Mutating an antibody Fv against the cobalamin-binding subunit of methylmalonyl-CoA mutase

Target, the C-terminal (cobalamin-binding) subunit of a bacterial methylmalonyl-CoA mutase: MVMKSSRRIPRVLIAKIGLDGHNRGAQVVAYGLRDAGMEVIYTGIRQIAAGVAKTAVEEDVDVIGVSSMVGAHLAVLKRLKRELEALHAADIPVMMGGIIPEEDYDELRELGAGAIFPPGSEVKNIVQYILGVTNGIMDSGSSGNLVRQ

Starting heavy chain (HC) and light chain (LC), each numbered sequentially: VH: EVQLQESGPSLVKPSQTLSLTCSVTGDSITKYDWSWIRKFPGNKLEYMGYIGDDGSTNYHPSLKSRISITRDTSKNQYYLQLNSVTTEDTATYYCASLSGLVWGAGTTVTVSS VL: DIVLTQSPATLSVTPGDSVSLSCRASQSVEEQLHWYQQKSHESPRLLIKYADESASGIPSRFSGSGSGTDFTLSINSVETEDFGMYFCQQLSELPSTFGGGTKLEIK

Predicted complex (target, then binder):
């Protein structure tokens, strides 16, 4: 297989914010990203946005993936972006996962969501997004069909 | 639209087990997390516990030794069992989503001899 | 457990008045705070979710503000159907907890 090489390995923070203990989707994503050759930090469940932002800076991550309790997505993204700004890290892209009504997608994007991945999203699409935002030297025409080695 | 309805006895004797059912319509209970909340005389609300979309549970520490929350996914129902009740368990019991976005109508349970 | 302290305990007003109800948390709950109305013999009615988002079907005279430890529910131009109990709930940390309530009553 032939593709343009990336000069760095993306570091990705995966976090679950809220009271619920369900982590199956986040674990599947974390495993898939590691299988794609990424460095993944999984913080576990029941995180708060301030802690996620702090970890993202301390671990020097390239991308944050967060999912929230049902209905909390707007509040969580607003707070996470505020915490990142306070840490001078507002440039770290944030992708949102989980059950999110489509009517809220535009507002999430206005709040600064770099991507939205509903339940059952294919890991390859998440990989493609991360490679696009962390590797500015990849040609846009070749990024749609990234193939793993 | 998701709707919740509690059912069960309105009167339970001290030392018995209080058993309540929450019937959920409009979506599958395996998609969300579901809680029990009670309101005491005097308007104090207490979160009791929840059952997650994966069947895992969390209980308020003060109730941990006598509470059980279970579900039957084929009936789209989840349940509360509270063992060894006393008159202090007299309350209105609500089922609700863990998120607080959806509540049942509530059922009043009196614990009395 | 996170303690939510609501004040005042009772608020007596005339229809048409504008009011503010307070909920203070013993530690930051970020924006993970709901406001409910509860009238006698009814289930709680969600008014404001996540500090400042109006729940579906709630009149615009209800609004929420605040974050962290200090939260306010505002009711502009109280109507007669607004009298009843108001509760806040935090959803930041288990166990989830509720405030003791504010009774809004007619003067």
């Amino acid at each position: 297989m032939v593709m343009k090489s990336s000069r760095r390995i993306p570091r990705v923070l995966i976090a679950k914010i809220g009271l619920d203990g369900h982590n199956r989707g986040a674990q599947v994503v974390a495993y898939g990203l590691r299988d794609a050759g990424m460095e993944v930090i999984y913080t576990g469940i029941r995180q708060i946005a301030a802690g996620v932002a702090k970890t993202a800076v301390e671990e020097d991550v390239d991308v944050i993936g967060v999912s929230s309790m049902v209905g909390a997505h707007l509040a969580v993204l607003k707070r996470l972006k505020r915490e990142l700004e306070a840490l001078h890290a507002a440039d770290i892209p944030v992708m949102m996962g989980g059950i999110i009504p489509e009517e809220d997608y535009d507002e999430l994007r206005e709040l600064g969501a770099g991507a939205i991945f509903p339940p059952g999203s294919e890991v390859k699409n998440i990989v493609q997004y991360i490679l696009g935002v962390t590797n500015g030297i990849m040609d846009s025409g070749s990024s749609g069909n990234l193939v793993r080695q | 639209e998701v709707q919740l309805q509690e059912s069960g006895p309105s009167l339970v004797k001290p030392s018995q087990t209080l058993s309540l059912t929450c019937s959920v319509t409009g979506d599958s209970i395996t998609k969300y997390d579901w809680s029990w909340i009670r309101k005491f005389p005097g308007n104090k609300l207490e979160y009791m516990g929840y059952i997650g979309d994966d069947g895992s549970t969390n209980y308020h520490p003060s109730l941990k030794s006598r509470i059980s929350i279970t579900r039957d996914t084929s009936k789209n129902q989840y349940y509360l069992q509270l063992n060894s009740v006393t008159t202090e368990d007299t309350a209105t019991y609500y089922c609700a989503s863990l998120s607080g976005l959806v509540w049942g109508a509530g059922t009043t349970v009196t614990v009395s001899s | 457990d996170i303690v939510l302290t609501q004040s005042p305990a009772t608020l007596s007003v005339t229809p048409g008045d504008s009011v503010s109800l307070s909920c203070r948390a013993s530690q930051s709950v970020e924006e993970q705070l709901h406001w409910y109305q509860q009238k006698s013999h009814e289930s709680p009615r969600l008014l404001i979710k996540y500090a400042d988002e109006s729940a579906s079907g709630i009149p615009s005279r209800f609004s929420g503000s605040g974050s962290g430890t200090d939260f306010t529910l505002s009711i502009n131009s109280v109507e007669t159907e607004d009298f009843g109990m108001y509760f806040c709930q935090q959803l930041s940390e288990l166990p989830s907890t509720f405030g003791g309530g504010t009774k809004l009553e007619i003067k």

Every structure and every effect on binding here is a computed estimate, not a measurement.

Mutant 1. Should LC E53G and LC L94N be adopted, the target is predicted to be held more weakly. LC Glu53 in CDR-L2 rests on target Leu74, a contact glycine has no side chain to make. LC Leu94 in CDR-L3 packs against target Leu19 and Arg46, while the polar asparagine keeps only Leu19. HC Ser56 gains a hydrogen bond to the target Gly21 backbone, but HC Tyr50 loses its bond to target Arg46 and LC Tyr50 its bond to the target Val70 backbone. Either mutation could be responsible, and the starting design remains the parent.

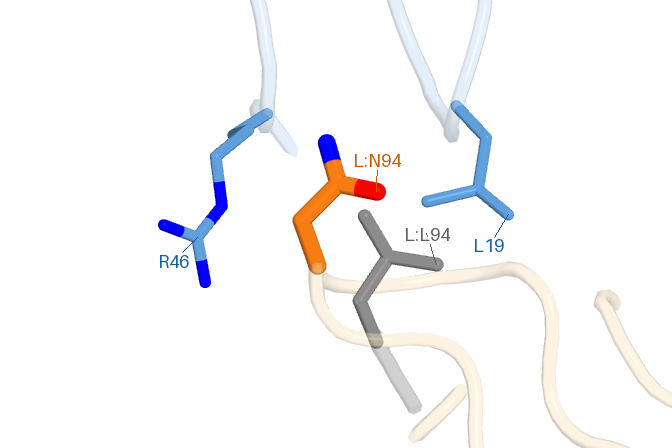
LC L94N beside target Leu19 and Arg46, with the old side chain in gray, the new one in orange and target residues in blue. Throughout, dashed lines are the polar contacts of just the one model drawn; a bond that most other predictions lack is treated as absent in the text.

Mutant 2. LC E31L with LC S96G makes the binder a much poorer one in the prediction. In the parent, LC Glu31 in CDR-L1 lies against target Arg79 and forms a salt bridge with it, while LC Ser96 only grazes target Leu19. The mutant has no reliable pose, so its contacts cannot be read. Leucine cannot pair with the arginine's charge, which is a plausible cause, though glycine may also loosen CDR-L3. Neither mutation is kept.

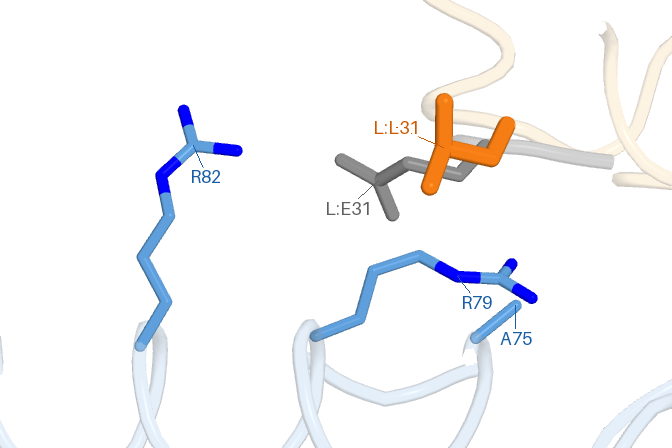
LC L31 in place of glutamate (E31L), with target Ala75, Arg79 and Arg82.

Mutant 3. The binder bearing HC Y50F and LC Y50E is expected to engage the target far less tightly than the parent does. HC Tyr50 in CDR-H2 hydrogen-bonds to target Arg46 and to the backbone of target Leu19 and Gly21, and phenylalanine lacks its hydroxyl. LC Tyr50 in CDR-L2 bonds to the target Val70 backbone and lays its ring over target Gly71, Ala72 and Ala75. That small, nonpolar patch probably offers a glutamate little. No dependable complex emerges to separate the two effects, and the parent stands.

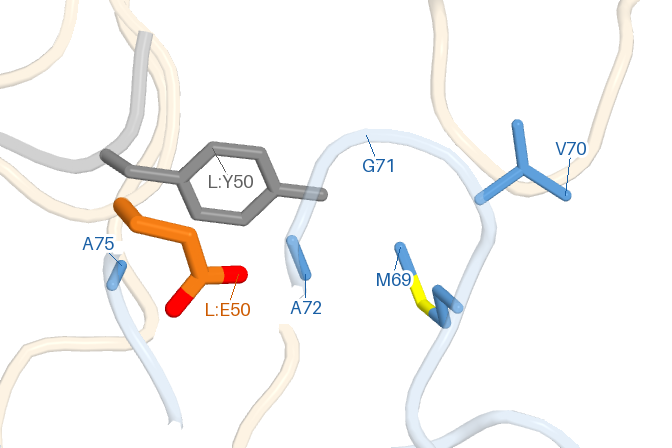
LC Y50E with target Met69, Val70, Gly71, Ala72 and Ala75.

Mutant 4. With HC D33L, HC D54G and LC Y50R in place, the modelled hold on the target is much weaker. HC Asp33 in CDR-H1 sits near the like-charged target Asp20, and HC Asp54 has no lasting contact. Removing that apparent repulsion might look helpful, yet the mutant finds no convincing pose. Arginine at LC 50 would trade a flat ring for a flexible, charged chain, which may outweigh any relief. All three are dropped.

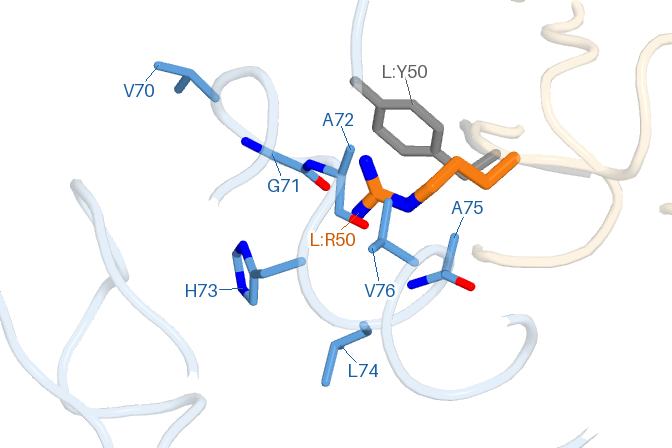
LC Y50R, laid onto the parent's pose, with target residues Val70 to Val76.

Mutant 5. HC D33I, LC Y50E and LC L94V together make the computed binding far worse. Isoleucine removes the charge near target Asp20, valine shortens the side chain that reaches target Leu19 and Arg46, and glutamate again displaces the ring over target Gly71, Ala72 and Ala75. The mutant cannot be placed with confidence. Sharing LC Y50E with mutant 3 makes that mutation a suspect without isolating it. The parent is unchanged.

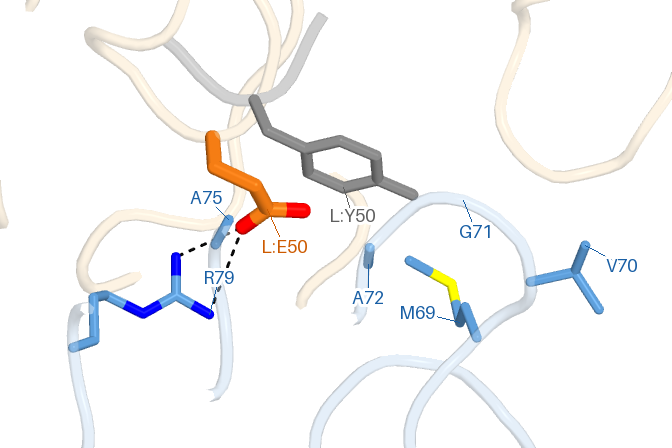
LC Y50E with target Met69 to Ala72, Ala75 and Arg79.

Mutant 6. Carrying LC Y50G and LC S96P, the binder is predicted to grip the target much less firmly than the parent does. LC Gly50 merely brushes target Ala75, giving up the tyrosine's packing and backbone hydrogen bond. LC Pro96 packs on target Leu19 more fully than serine does, but LC Glu53 now lies near the like-charged target Asp104. Since glycine brings no charge, losing the ring seems costly in itself. The mutant is set aside.

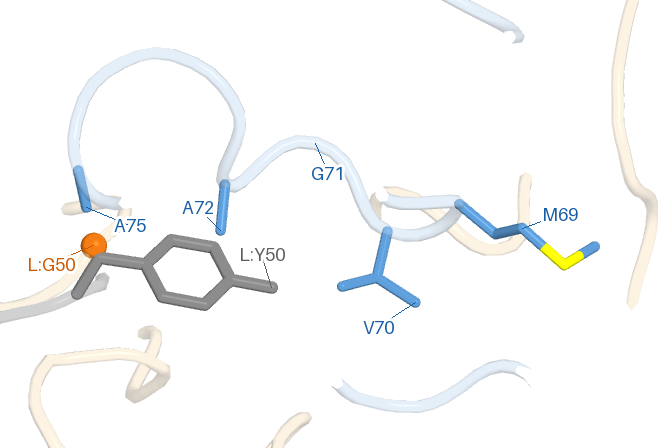
LC Y50G with target Met69, Val70, Gly71, Ala72 and Ala75.

Mutant 7. Should LC Y50T, LC L91F and LC S92I be adopted, a weaker hold is expected. LC Thr50 still packs on target Ala72 and Ala75 but misses Gly71 and the Val70 backbone. In CDR-L3, LC Phe91 keeps the leucine's contact with target Leu19 and adds Ala72, and LC Ile92 packs on target Ile48, which serine hardly reaches. HC Tyr50 loses its bond to target Arg46. The added nonpolar contact may partly offset the missing tyrosine, but the parent is retained.

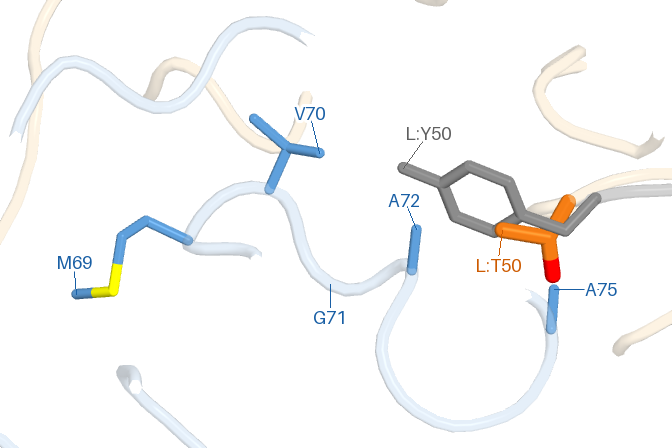
LC Y50T with target Met69, Val70, Gly71, Ala72 and Ala75.

Mutant 8. HC Y50H with HC D54E makes the binder bind better in the prediction. HC His50 gives up the tyrosine's hydrogen bonds and only skims target Leu19 and Arg46, and HC Glu54, like the aspartate, has no steady partner. These contacts do not explain the gain. Elsewhere, HC Asp33 now packs on target Asp20, HC Asp53 on target Gly21 and HC Leu101 on target Val70, although HC Asp53 loses its bond to target His22. The smaller ring perhaps lets the heavy chain settle closer. This mutant becomes the parent.

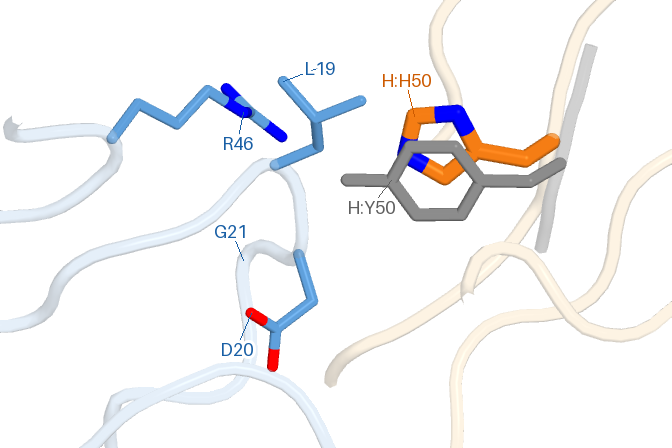
HC Y50H with target Leu19, Asp20, Gly21 and Arg46.

Mutant 9. The binder bearing HC L98Q and LC Y50K is modelled as engaging the target far less tightly than the parent. HC Leu98 in CDR-H3 packs on target Leu19, Asp20 and Met69, and LC Tyr50 covers target Gly71, Ala72 and Ala75. Both mutations put polar, flexible side chains against largely nonpolar surface, which may be why no trustworthy pose results. Neither is carried forward.

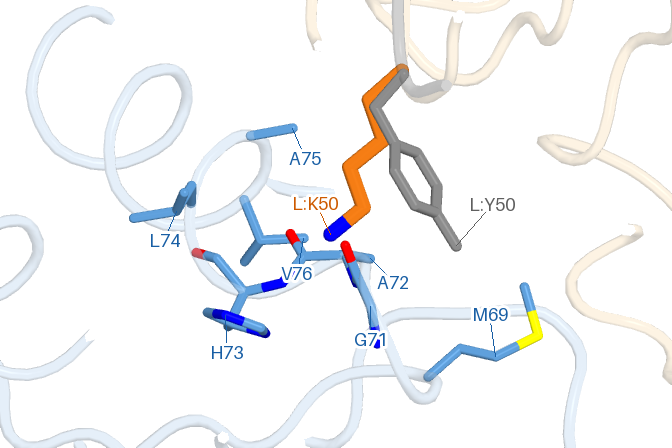
LC Y50K, laid onto the parent's pose, with target Met69 and Gly71 to Val76.

Mutant 10. With LC Q32M, LC L33F and LC S92I adopted, the target is predicted to be held more tightly. LC Gln32 in CDR-L1 only grazes target Ala72 and Val76, whereas methionine packs on Ala72. LC Ile92 again settles against target Ile48. LC 33 has no steady target contact as either leucine or phenylalanine, and HC Leu98 loses its packing on target Met69. Matching nonpolar side chains to nonpolar target residues is a likely source of the gain, though no one mutation can be credited. All three enter the parent.

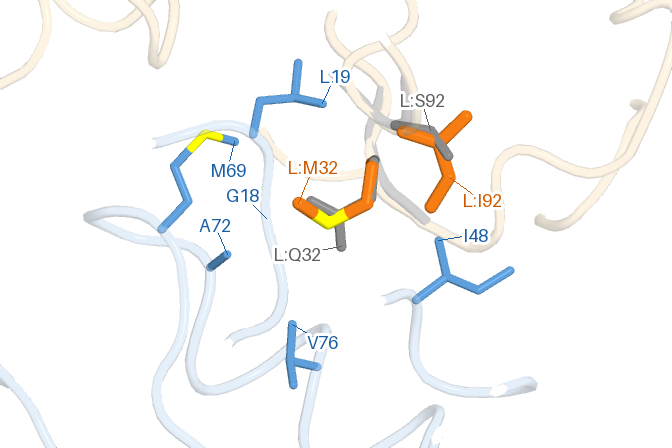
LC Q32M and LC S92I with target Gly18, Leu19, Ile48, Met69, Ala72 and Val76.

Mutant 11. HC T30I with HC L98P makes the expected binding worse. HC 30 in CDR-H1 makes only glancing contact with target His22 before and after. HC Pro98 gives up the leucine's packing on target Leu19 and Asp20 and just brushes Met69. Proline's short ring probably cannot fill the space, and it may also constrain CDR-H3. The parent stays.

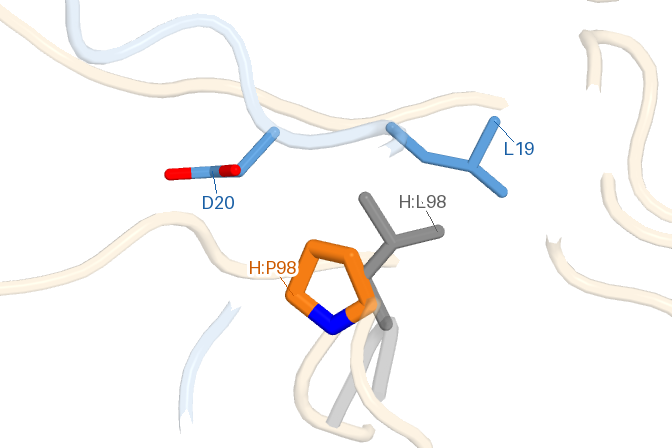
HC L98P with target Leu19 and Asp20.

Mutant 12. The binder carrying HC L98F, LC E31F and LC D52S is computed to engage the target much more loosely than the parent does. HC Phe98 packs on target Leu19 and Met69 but leaves Asp20. LC Phe31 spreads over target Ala75, Val76 and Arg79 at the cost of the salt bridge, and LC Ser52 loses the aspartate's faint contact with target Lys78. LC Glu30 also loses its packing on target Ala49 and its bonds to the Ala49 and Ala50 backbone. Together with mutant 2, this suggests that nonpolar bulk at LC 31 cannot replace the charge. The mutant is dropped.

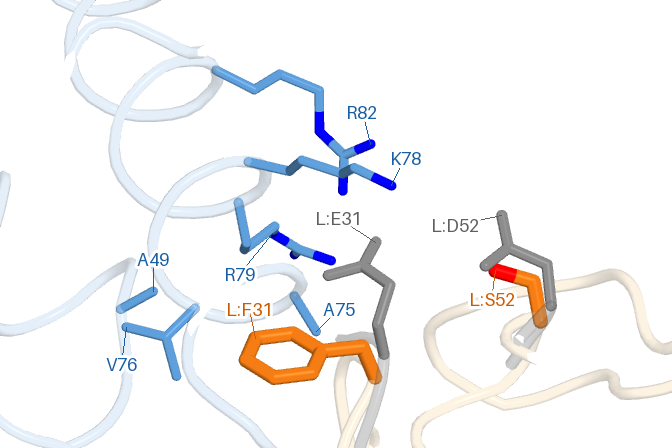
LC E31F and LC D52S with target Ala49, Ala75, Val76, Lys78, Arg79 and Arg82.

Mutant 13. Should HC L98K and LC M32H be adopted, the predicted hold becomes far weaker. HC Lys98 packs on target Leu19 and Met69 and bonds to the Leu19 backbone, but it forms no salt bridge with target Asp20, so its charge may be buried without a partner. LC His32 exchanges the methionine's packing on target Ala72 for light touches on Ile17, Gly18, Ala72 and Val76. HC Asp33 also loses a bond to the target Gly21 backbone. Neither mutation is kept.

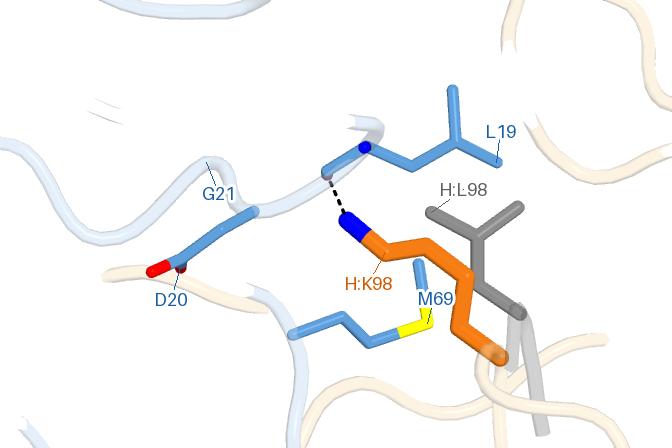
HC L98K with target Leu19, Asp20, Gly21 and Met69.

Mutant 14. LC E30N with LC L91Q makes the modelled binding much worse. LC Glu30 hydrogen-bonds to the helical backbone at target Ala49 and Ala50 and packs on Ala49 and Arg79, despite lying near the like-charged target Glu83. The shorter, neutral asparagine holds only Arg79, by packing and a hydrogen bond. LC Gln91 packs on target Leu19, whereas the parent's leucine rests on Met69. HC Leu98 regains target Met69, but HC Asp33 loses its bond to target His22, LC Met32 its packing on target Ala72 and LC Tyr50 its bond to target Val70. The backbone anchor may matter more than the repulsion, and the parent is retained.

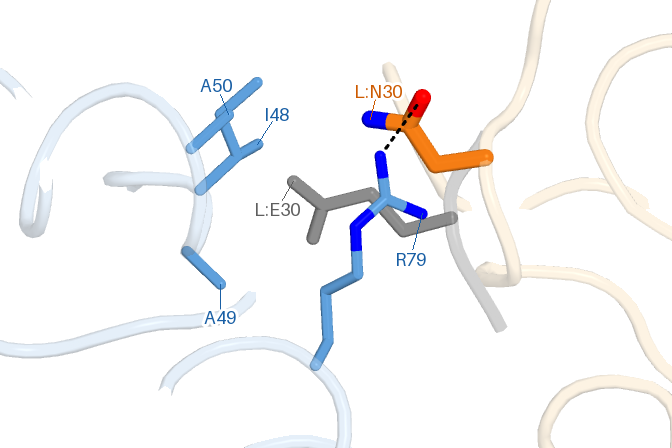
LC E30N with target Ile48, Ala49, Ala50 and Arg79.

Mutant 15. The binder bearing LC Y50R and LC E53D is expected to engage the target far less tightly than the parent. LC Glu53 by now only skims target Gly71, Leu74 and Ala75, so shortening it looks minor beside losing the packing and hydrogen bond of LC Tyr50. As in mutant 4, arginine at LC 50 comes with no reliable pose. The parent is unchanged.

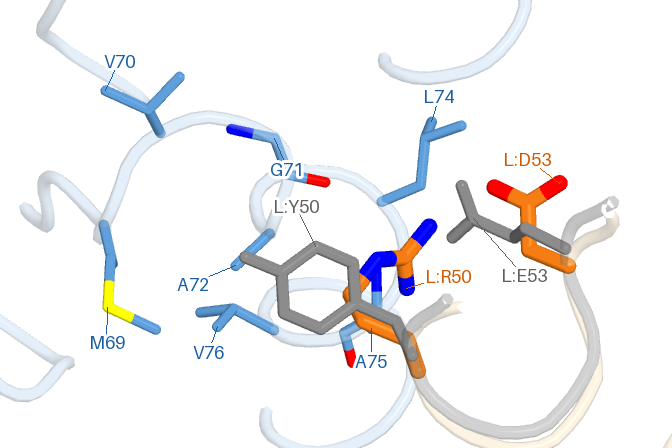
LC Y50R and LC E53D, laid onto the parent's pose, with target Met69 to Ala72 and Leu74 to Val76.

Mutant 16. With HC L98I and LC E93Q adopted, the target is predicted to be held more tightly. HC Ile98 packs on target Leu19 and Asp20 just as leucine does, and LC Gln93, like the glutamate, only grazes target Leu19. The contacts leave the gain unexplained, though a better fit of the branched side chain or the removal of a negative charge could contribute. Both mutations are kept.

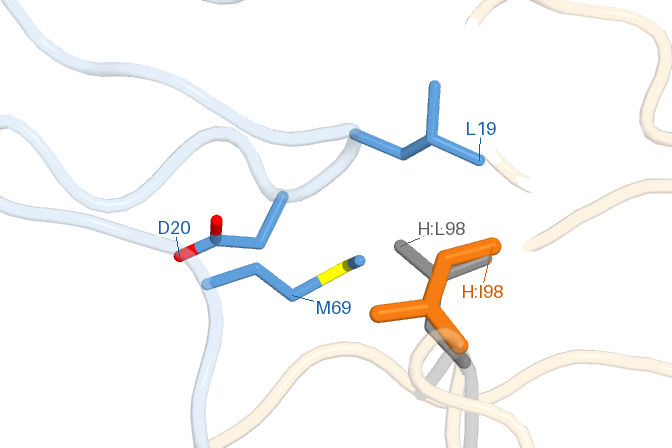
HC L98I with target Leu19, Asp20 and Met69.

Mutant 16 is the best design overall, with a confidently modelled interface and far better predicted binding than the start. It carries HC Y50H, D54E and L98I, and LC Q32M, L33F, S92I and E93Q.

Final sequences: VH: EVQLQESGPSLVKPSQTLSLTCSVTGDSITKYDWSWIRKFPGNKLEYMGHIGDEGSTNYHPSLKSRISITRDTSKNQYYLQLNSVTTEDTATYYCASISGLVWGAGTTVTVSS VL: DIVLTQSPATLSVTPGDSVSLSCRASQSVEEMFHWYQQKSHESPRLLIKYADESASGIPSRFSGSGSGTDFTLSINSVETEDFGMYFCQQLIQLPSTFGGGTKLEIK

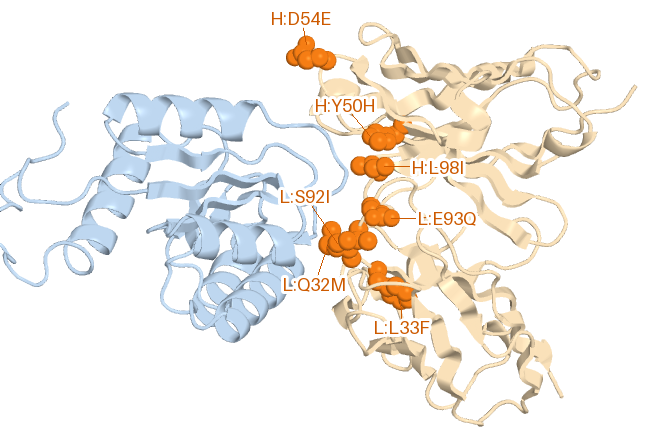
The whole final complex, with the target in pale blue, the binder in pale orange and side chains that differ from the start as orange spheres.

The predictions favor tyrosine at LC 50, lying over target Met69, Gly71, Ala72 and Ala75 and bonding to the Val70 backbone. They favor glutamates at LC 30, anchoring the target Ala49 and Ala50 backbone, and at LC 31, pairing with target Arg79 and, in the final model, Arg82. The nonpolar surface appears to suit aliphatic side chains: isoleucine or leucine at HC 98 against target Leu19 and Asp20, and on the light chain Met32 against target Ala72, Leu91 against target Met69, Ile92 against target Ile48 and Leu94 against target Leu19 and Arg46. Polar heavy-chain residues meet the neighboring target residues, with HC Asp33 bonding to Gly21 and His22 and HC Glu54 forming a salt bridge with Arg24 in the final model. HC 50 can do without its tyrosine when histidine takes its place.

The predictions disfavor charged or small residues at LC 50, nonpolar ones at LC 31, and polar, charged, aromatic or proline residues at HC 98. Removing an acid merely because it lies near a like charge, as at HC 33 or LC 30, finds no support either. Every mutant combines several mutations, so these preferences are inferences, firmest where the pattern recurs.